Client: My target is translation initiation factor IF-3, with this sequence: MKVRINEFITHDKIRLIGDDGAQLGIMSAREALVMAESTGLDLVEISETADPPVCRIMNYDKFRYEQSKKLQEAKKKQTVVEVKEIKFRPKTEEHDLNFKIKNIKKFLAQKNKVKVTLRFRGREIVYAQSHGTDVLAKISEAIAEDGVIVQAPHMEGRQMVMLLGPKGG

My starting design is an 84-residue minibinder: PSEARRKILRTRIANFKERIEINIALMAYAEGLIAFLEEELAKRPGSELIQQNIADGKEFYAIVAQRLARNQRKLAKDQAELAQ

The two are predicted to dock like this:
Amino acid sequence: MKVRINEFITHDKIRLIGDDGAQLGIMSAREALVMAESTGLDLVEISETADPPVCRIMNYDKFRYEQSKKLQEAKKKQTVVEVKEIKFRPKTEEHDLNFKIKNIKKFLAQKNKVKVTLRFRGREIVYAQSHGTDVLAKISEAIAEDGVIVQAPHMEGRQMVMLLGPKGG
Amino acid sequence: PSEARRKILRTRIANFKERIEINIALMAYAEGLIAFLEEELAKRPGSELIQQNIADGKEFYAIVAQRLARNQRKLAKDQAELAQ
């Protein structure tokens, strides 16, 4: 989740909470930023949906420390799990599609992640996103009882990629 | 500077020192993660997932390095003012 801080908070009125939790009142974001800077801390928006929005003075580096480590550790875990890749063409025939889906199910049963890749050649990329999305949705439906989507379909250069993981973890 | 200003500077200096320690710890962690991922990429050279995670780690490192440099400049400025 991306949080607005400091000069990126431009509201005319915000409710300010101090580093110690004290309510400091309603003021402009500019006034609040001056107060945060006076102590060498950051102005952080914690509730944009409140009226007025709520901001807090805090050490943002400290706040992000644990969240950043958790995110990076999750990325490390992704790389130690073996990932099998299965490549499709946008116009894969139904027999070949079913054969490859069978292989996906096999890899998921073996507790592997499966990277499903649709590669577009030449002029195929002009029509690719809608057709590619349809193919990947069909694959997702076919394996719905065998796995979960870990990474939703997206374009990476000239290919569309989806990452599947085994159920239960 | 006045005694009131000196008190403000001491608070700011303490906060910048803590922020700098945190920045350095995160950069060291990011360096270790990038090194680990590069070893894993050597085992699987075509892995776009590992390539993306390396790129994300390098971007994270660069962001924190910018914060470190900013905090170091602010610390030095406050320390110089306090010494007057």

How does it sit on the target?

Consultant: All the structures and effects here come from computation, not experiment. The binder's first helix runs along the target's helical stretch from Asp61 to Val80, and its early turns reach target residues Glu37 to Asp42. The second helix lies alongside, touching target Ser68, Lys75 and Thr79. Each candidate is a substitution in the incumbent, the best binder so far, and is compared with it.

Client: Binder Glu48, in the second helix, has no steady target contact. Does binding survive Glu48Lys intact?

Consultant: Yes, it is predicted to stay intact. Lysine finds no steady partner either, which probably explains why reversing the charge matters so little. The starting design remains the incumbent.

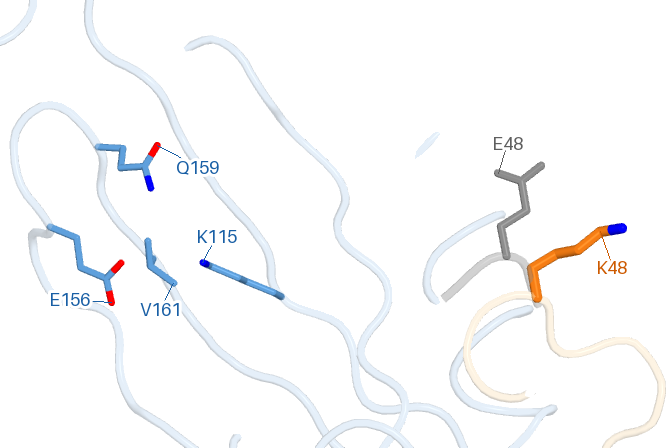
Glu48Lys near target Lys115, Glu156, Gln159 and Val161, with the old side chain gray, the new one orange and target residues blue. The close-ups each come from a single predicted structure, whose polar contacts are dashed; the discussion ignores those that don't recur across predictions.

Client: Binder Phe36, in the first helix, rests against target Lys76 and Val80. Is Phe36Asp a stronger binder than the incumbent?

Consultant: No, it is predicted to be weaker. Aspartate forms a salt bridge with target Lys76 but loses Val80. The charge pair apparently cannot replace the ring's nonpolar packing, so Phe36 stays.

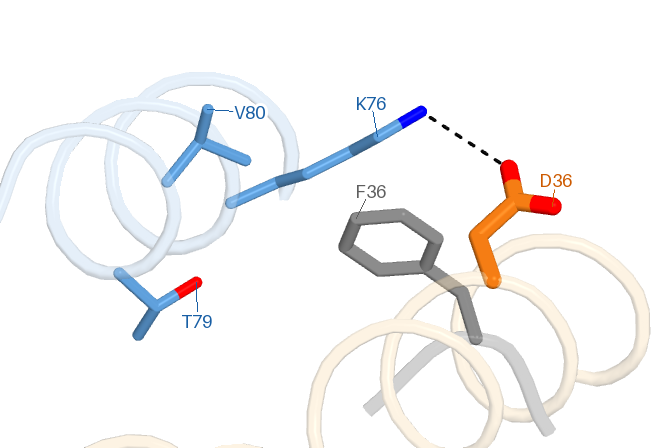
Phe36Asp with target Lys76, Thr79 and Val80.

Client: Binder Phe16, in the first helix, lies against target Gly40. What does Phe16Asn do to the interaction?

Consultant: It loosens the modelled interaction. Asparagine hardly reaches Gly40, and binder Arg12 loses its hydrogen bond to the target's Glu37 backbone. Glycine leaves the backbone exposed, and a broad ring probably covers it better than a small amide. Phe16 is kept.

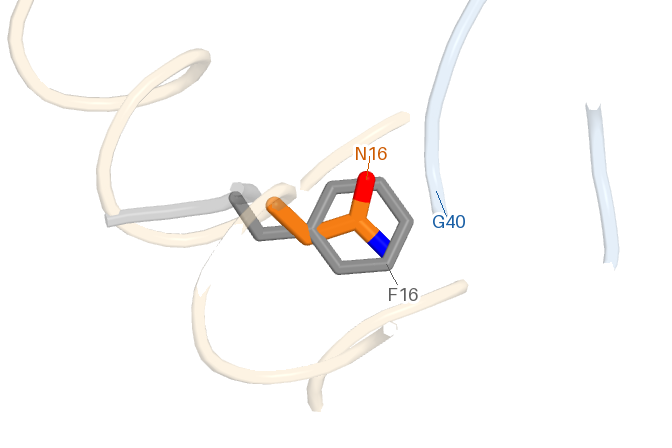
Phe16Asn with target Gly40.

Client: Back to binder Glu48, which lacks a steady partner. Is binding diminished in the Glu48Gln candidate?

Consultant: No, predicted binding is undiminished. Glutamine also makes no lasting contact, although binder Asn53 gains a hydrogen bond to target Thr79. Negative, positive and neutral side chains fare alike here, and the incumbent stands.

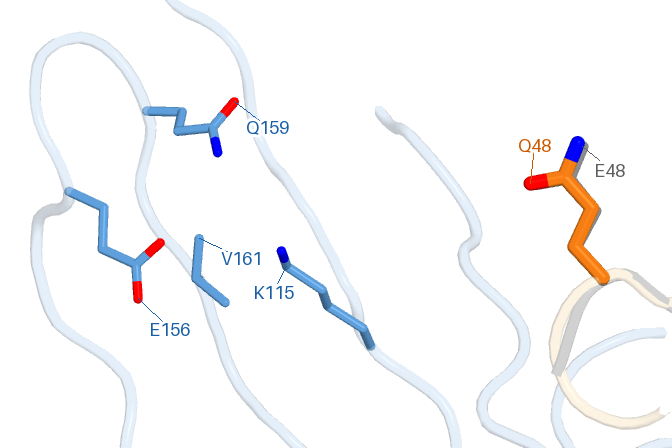
Glu48Gln near target Lys115, Glu156, Gln159 and Val161.

Client: Binder Phe60, in the second helix, touches target Ser68. If we introduce Phe60Glu, should we expect the binder to improve?

Consultant: Yes, improvement is expected. Glutamate forms a salt bridge with target Arg64 and a hydrogen bond with Ser68, although binder Glu18 loses its bridge to target Lys62. A carboxylate seems to suit this polar, positive patch better than a ring. This candidate becomes the incumbent.

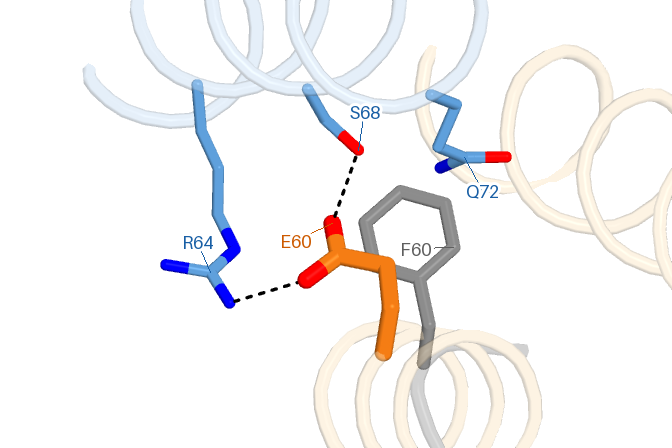
Phe60Glu with target Arg64, Ser68 and Gln72.

Client: Binder Asn23, in the first helix, hydrogen-bonds to target Asp61. Briefly: Asn23Tyr and binding?

Consultant: It impairs predicted binding severely. Tyrosine still hydrogen-bonds to Asp61, but binder Arg19 loses its packing against target Asn59 and Asp61, and binder Leu26 loses target Ser68. The bulky ring may disturb its neighbours' fit. Asn23 stays.

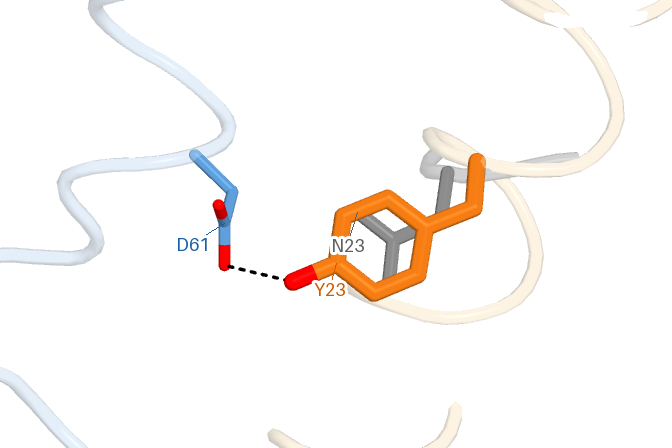
Asn23Tyr with target Asp61.

Client: Binder Leu49, in the second helix, contacts target Gln78 and Glu82. Does binding survive Leu49Ile intact?

Consultant: Yes, intact in the prediction. Isoleucine keeps Gln78 and gives up Glu82, suggesting that the latter contact contributes little. The incumbent is unchanged.

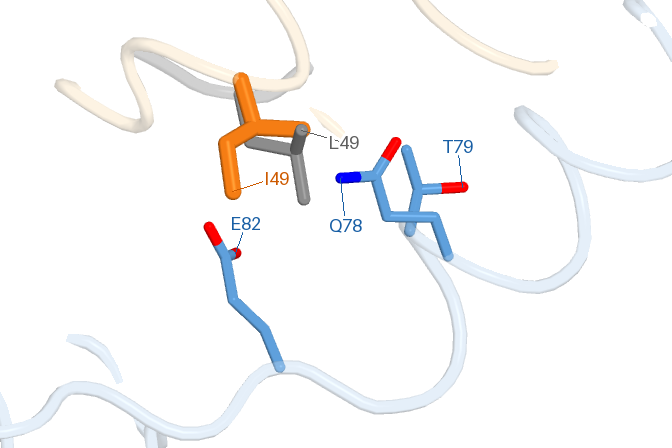
Leu49Ile with target Gln78, Thr79 and Glu82.

Client: Binder Arg19, in the first helix, forms salt bridges with target Asp42 and Asp61, hydrogen-bonds to the Gly40 backbone and lies against Asn59 and Asp61. Is Arg19Val a stronger binder than the incumbent?

Consultant: No, it is predicted to be far weaker. Valine only rests against target Asp61, with both bridges and the hydrogen bond gone. This acidic site probably needs reach and positive charge, and valine has neither. It is set aside.

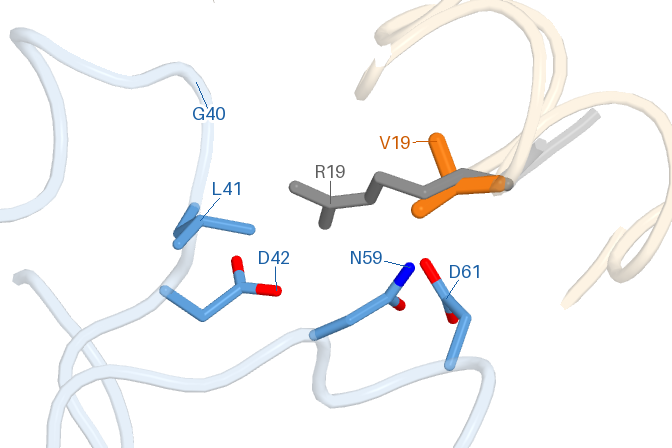
Arg19Val with target Gly40, Leu41, Asp42, Asn59 and Asp61.

Client: Binder Lys43, at the end of the first helix, only grazes target Lys111. Say what Lys43Asp does to the interaction.

Consultant: Nothing notable; the modelled interaction holds. Aspartate brushes target Gln110 and Lys111 without forming a salt bridge, so the opposite charges may be too loosely associated to help. Lys43 remains.

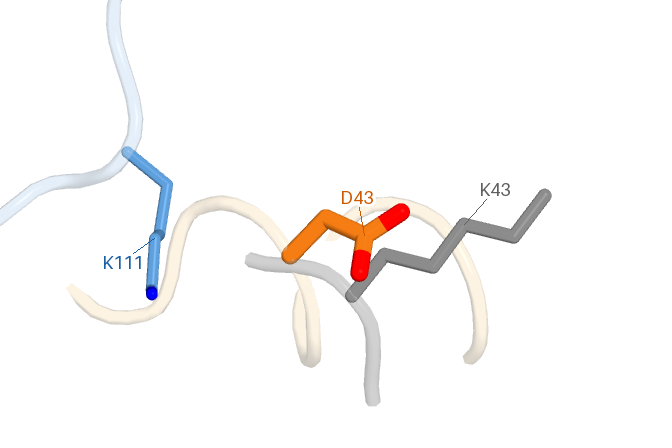
Lys43Asp with target Lys111.

Client: Binder Glu60 pairs with target Arg64 and hydrogen-bonds to Ser68. Is binding diminished in the Glu60Lys candidate?

Consultant: Yes, computed binding is diminished. Lysine loses both interactions and finds no steady replacement. Together with the phenylalanine result, this suggests that a negative charge facing target Arg64 is what helps. Glu60 is retained.

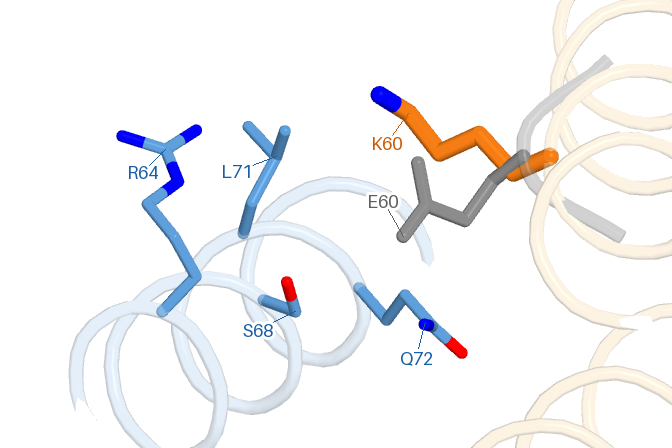
Glu60Lys with target Arg64, Ser68, Leu71 and Gln72.

Client: Binder Leu33, in the first helix, sits against target Gln72 and Lys76. If we introduce Leu33Tyr, should we expect improvement?

Consultant: Yes, improvement is expected. Tyrosine keeps both contacts and adds target Lys75, while binder Leu26 gains contact with target Arg64. The larger ring probably covers more of the hydrocarbon stems of these long polar side chains. Leu33Tyr joins Phe60Glu in the incumbent.

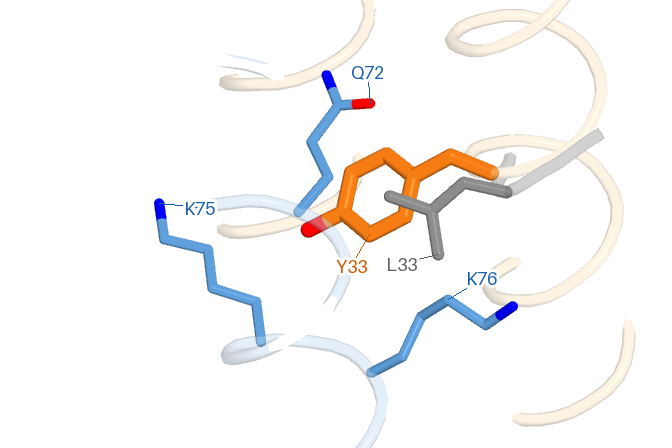
Leu33Tyr with target Gln72, Lys75 and Lys76.

Client: Binder Ala30, in the first helix, scarcely reaches target Gln72. Briefly: Ala30Thr and binding?

Consultant: No meaningful effect is predicted. Threonine nestles against Gln72 and hydrogen-bonds to it, while binder Ser47 loses a hydrogen bond to target Glu82. The new bond may simply replace one to water, bringing little net gain. Ala30 stays.

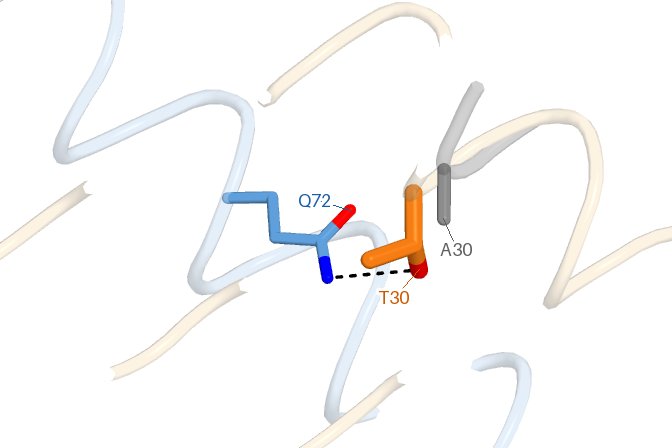
Ala30Thr with target Gln72.

Client: Binder Ala25, in the first helix, has only slight contact with target Tyr65. Does binding survive Ala25Gln intact?

Consultant: Yes, it is modelled as intact. Glutamine also just skims Tyr65, so its extra length seems to go unused. The incumbent stands.

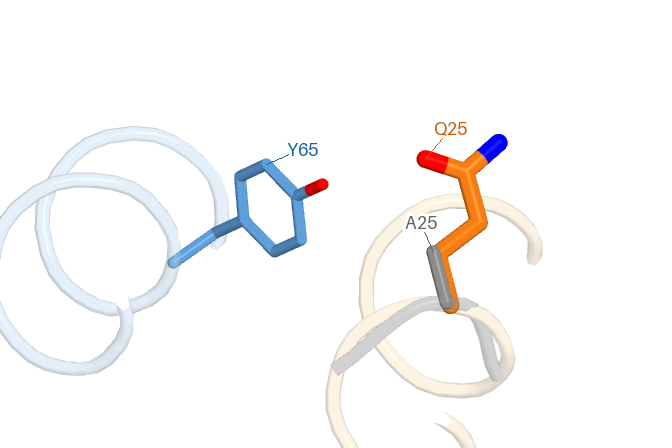
Ala25Gln with target Tyr65.

Client: Binder Arg44, in the loop between the helices, hydrogen-bonds to the target's Thr79 backbone and touches Gln110 and Lys111. Is Arg44Asn a stronger binder than the incumbent?

Consultant: No, they are predicted to be equivalent. Asparagine loses those contacts and only brushes target Val81 and Gly169. Nearby binder contacts with target Thr79 and Glu82 also disappear. The contacts don't explain why this costs so little. Arg44 remains.

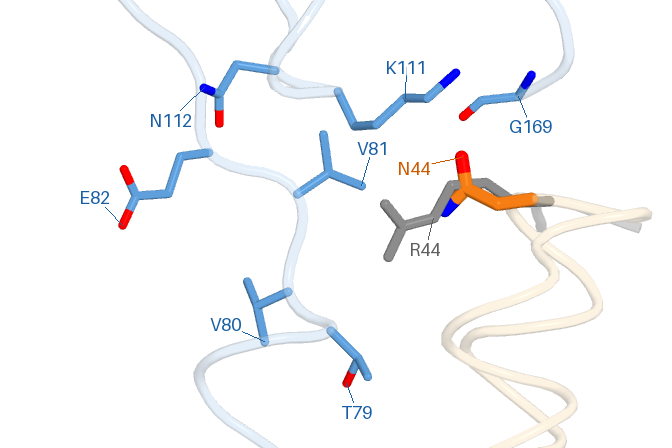
Arg44Asn with target Thr79, Val81, Glu82, Lys111 and Gly169.

Client: In the incumbent, binder Arg67, in the second helix, forms salt bridges with target Asp42 and Asp61. Say what Arg67Lys does to the interaction.

Consultant: It loosens the predicted interaction. Lysine bridges only to Asp61 and sits near the like charge of target Arg64, while binder Asn23 loses its hydrogen bond to target Asp61. Arginine's broad guanidinium group probably spans the two acids better from here, so it is kept.

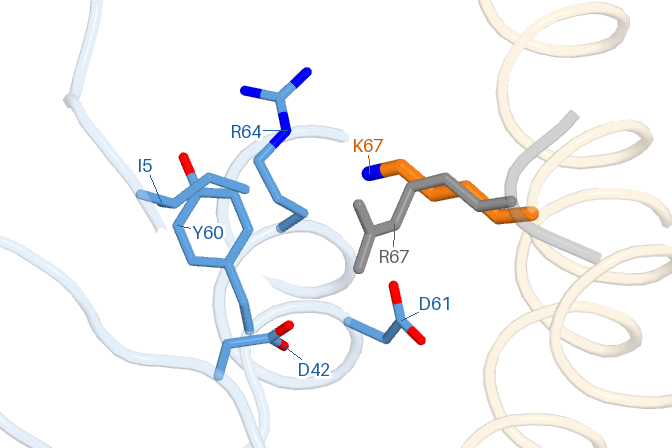
Arg67Lys with target Ile5, Asp42, Tyr60, Asp61 and Arg64.

Client: Binder Glu40, in the first helix, leans on target Thr79. Is binding diminished in the Glu40Tyr candidate?

Consultant: No, it is computed to be undiminished. Tyrosine keeps Thr79 and adds target Val80, but binder Ser47 and Leu49 lose target Glu82, and binder Asn53 loses its hydrogen bond to target Thr79. Gains and losses may cancel. The incumbent keeps Glu40.

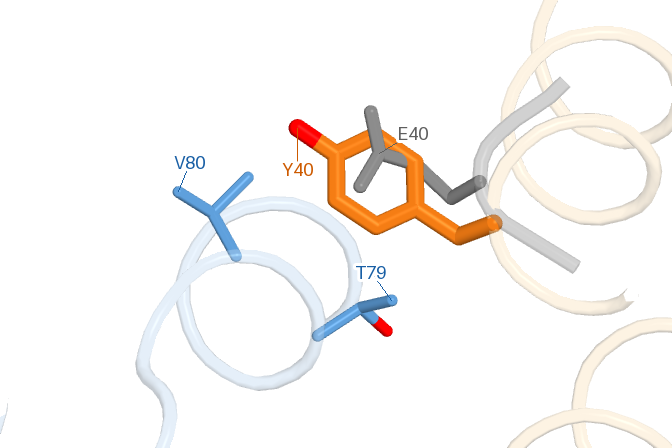
Glu40Tyr with target Thr79 and Val80.

Client: Back to binder Arg19, which bridges target Asp42 and Asp61 and contacts Gly40 and Asn59. If we introduce Arg19Lys, should we expect improvement?

Consultant: Yes, improvement is expected. Lysine keeps the target's Gly40 backbone hydrogen bond, the Asp42 bridge and the packing against Asn59 and Asp61, though not the Asp61 bridge. Binder Arg67 gains contact with target Tyr60. Unlike valine, lysine preserves reach and charge, and its slimmer tip may share the site more easily, though the contacts don't fully explain the gain. Arg19Lys enters the incumbent.

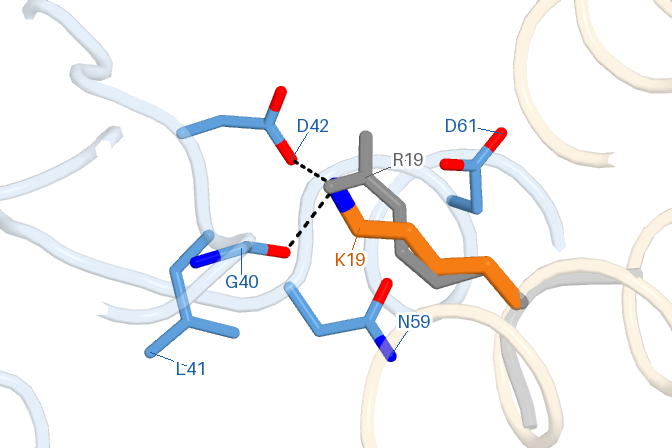
Arg19Lys with target Gly40, Leu41, Asp42, Asn59 and Asp61.

Client: Binder Arg12, in the first helix, hydrogen-bonds to the target's Glu37 backbone and touches Ser38 and Thr39. Briefly: Arg12Gln and binding?

Consultant: No appreciable effect is predicted. Glutamine keeps those contacts and adds a backbone hydrogen bond to target Ser38 and contact with Gly40. A neutral hydrogen-bond donor apparently serves as well as a charged one. Arg12 stays.

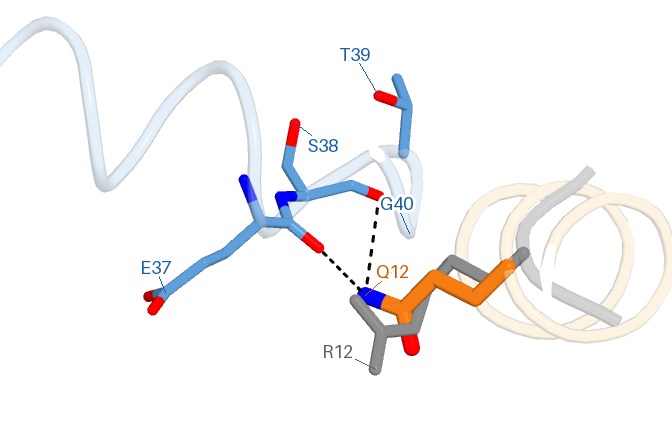
Arg12Gln with target Glu37, Ser38, Thr39 and Gly40.

Client: Which design comes out best overall?

Consultant: The one carrying Arg19Lys/Leu33Tyr/Phe60Glu. It is predicted to bind far better than the starting design, and its interface is modelled with confidence. Its sequence is: PSEARRKILRTRIANFKEKIEINIALMAYAEGYIAFLEEELAKRPGSELIQQNIADGKEEYAIVAQRLARNQRKLAKDQAELAQ

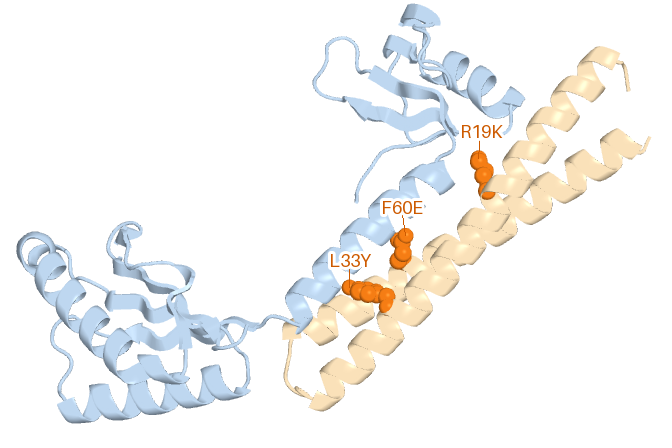
The whole final complex, with the target pale blue, the binder pale orange and the Arg19Lys/Leu33Tyr/Phe60Glu side chains as orange spheres.

Client: So what does this target want from a binder?

Consultant: The predictions favor long, positive side chains facing target Asp42 and Asp61: lysine at binder position 19 and arginine at 67, with a compact asparagine at 23 beside them. Charge alone is not enough, since changing arginine to lysine helps at one position and hurts at the other. Close by, target Arg64 and Ser68 favor glutamate at binder position 60.

The predictions also favor aromatic rings at three binder positions: Phe16 over target Gly40, Tyr33 across target Gln72, Lys75 and Lys76, and Phe36 against target Lys76 and Val80. Binder positions 12, 25, 30, 40, 43, 44, 48 and 49 tolerate the substitutions tried without benefiting, even where contacts are added.

For predicted binding, avoid small polar replacements for binder Phe16 and Phe36, and lysine at 60 or 67. Above all, avoid a short nonpolar residue at 19 or a bulky ring at 23, both of which face the target's acidic patch.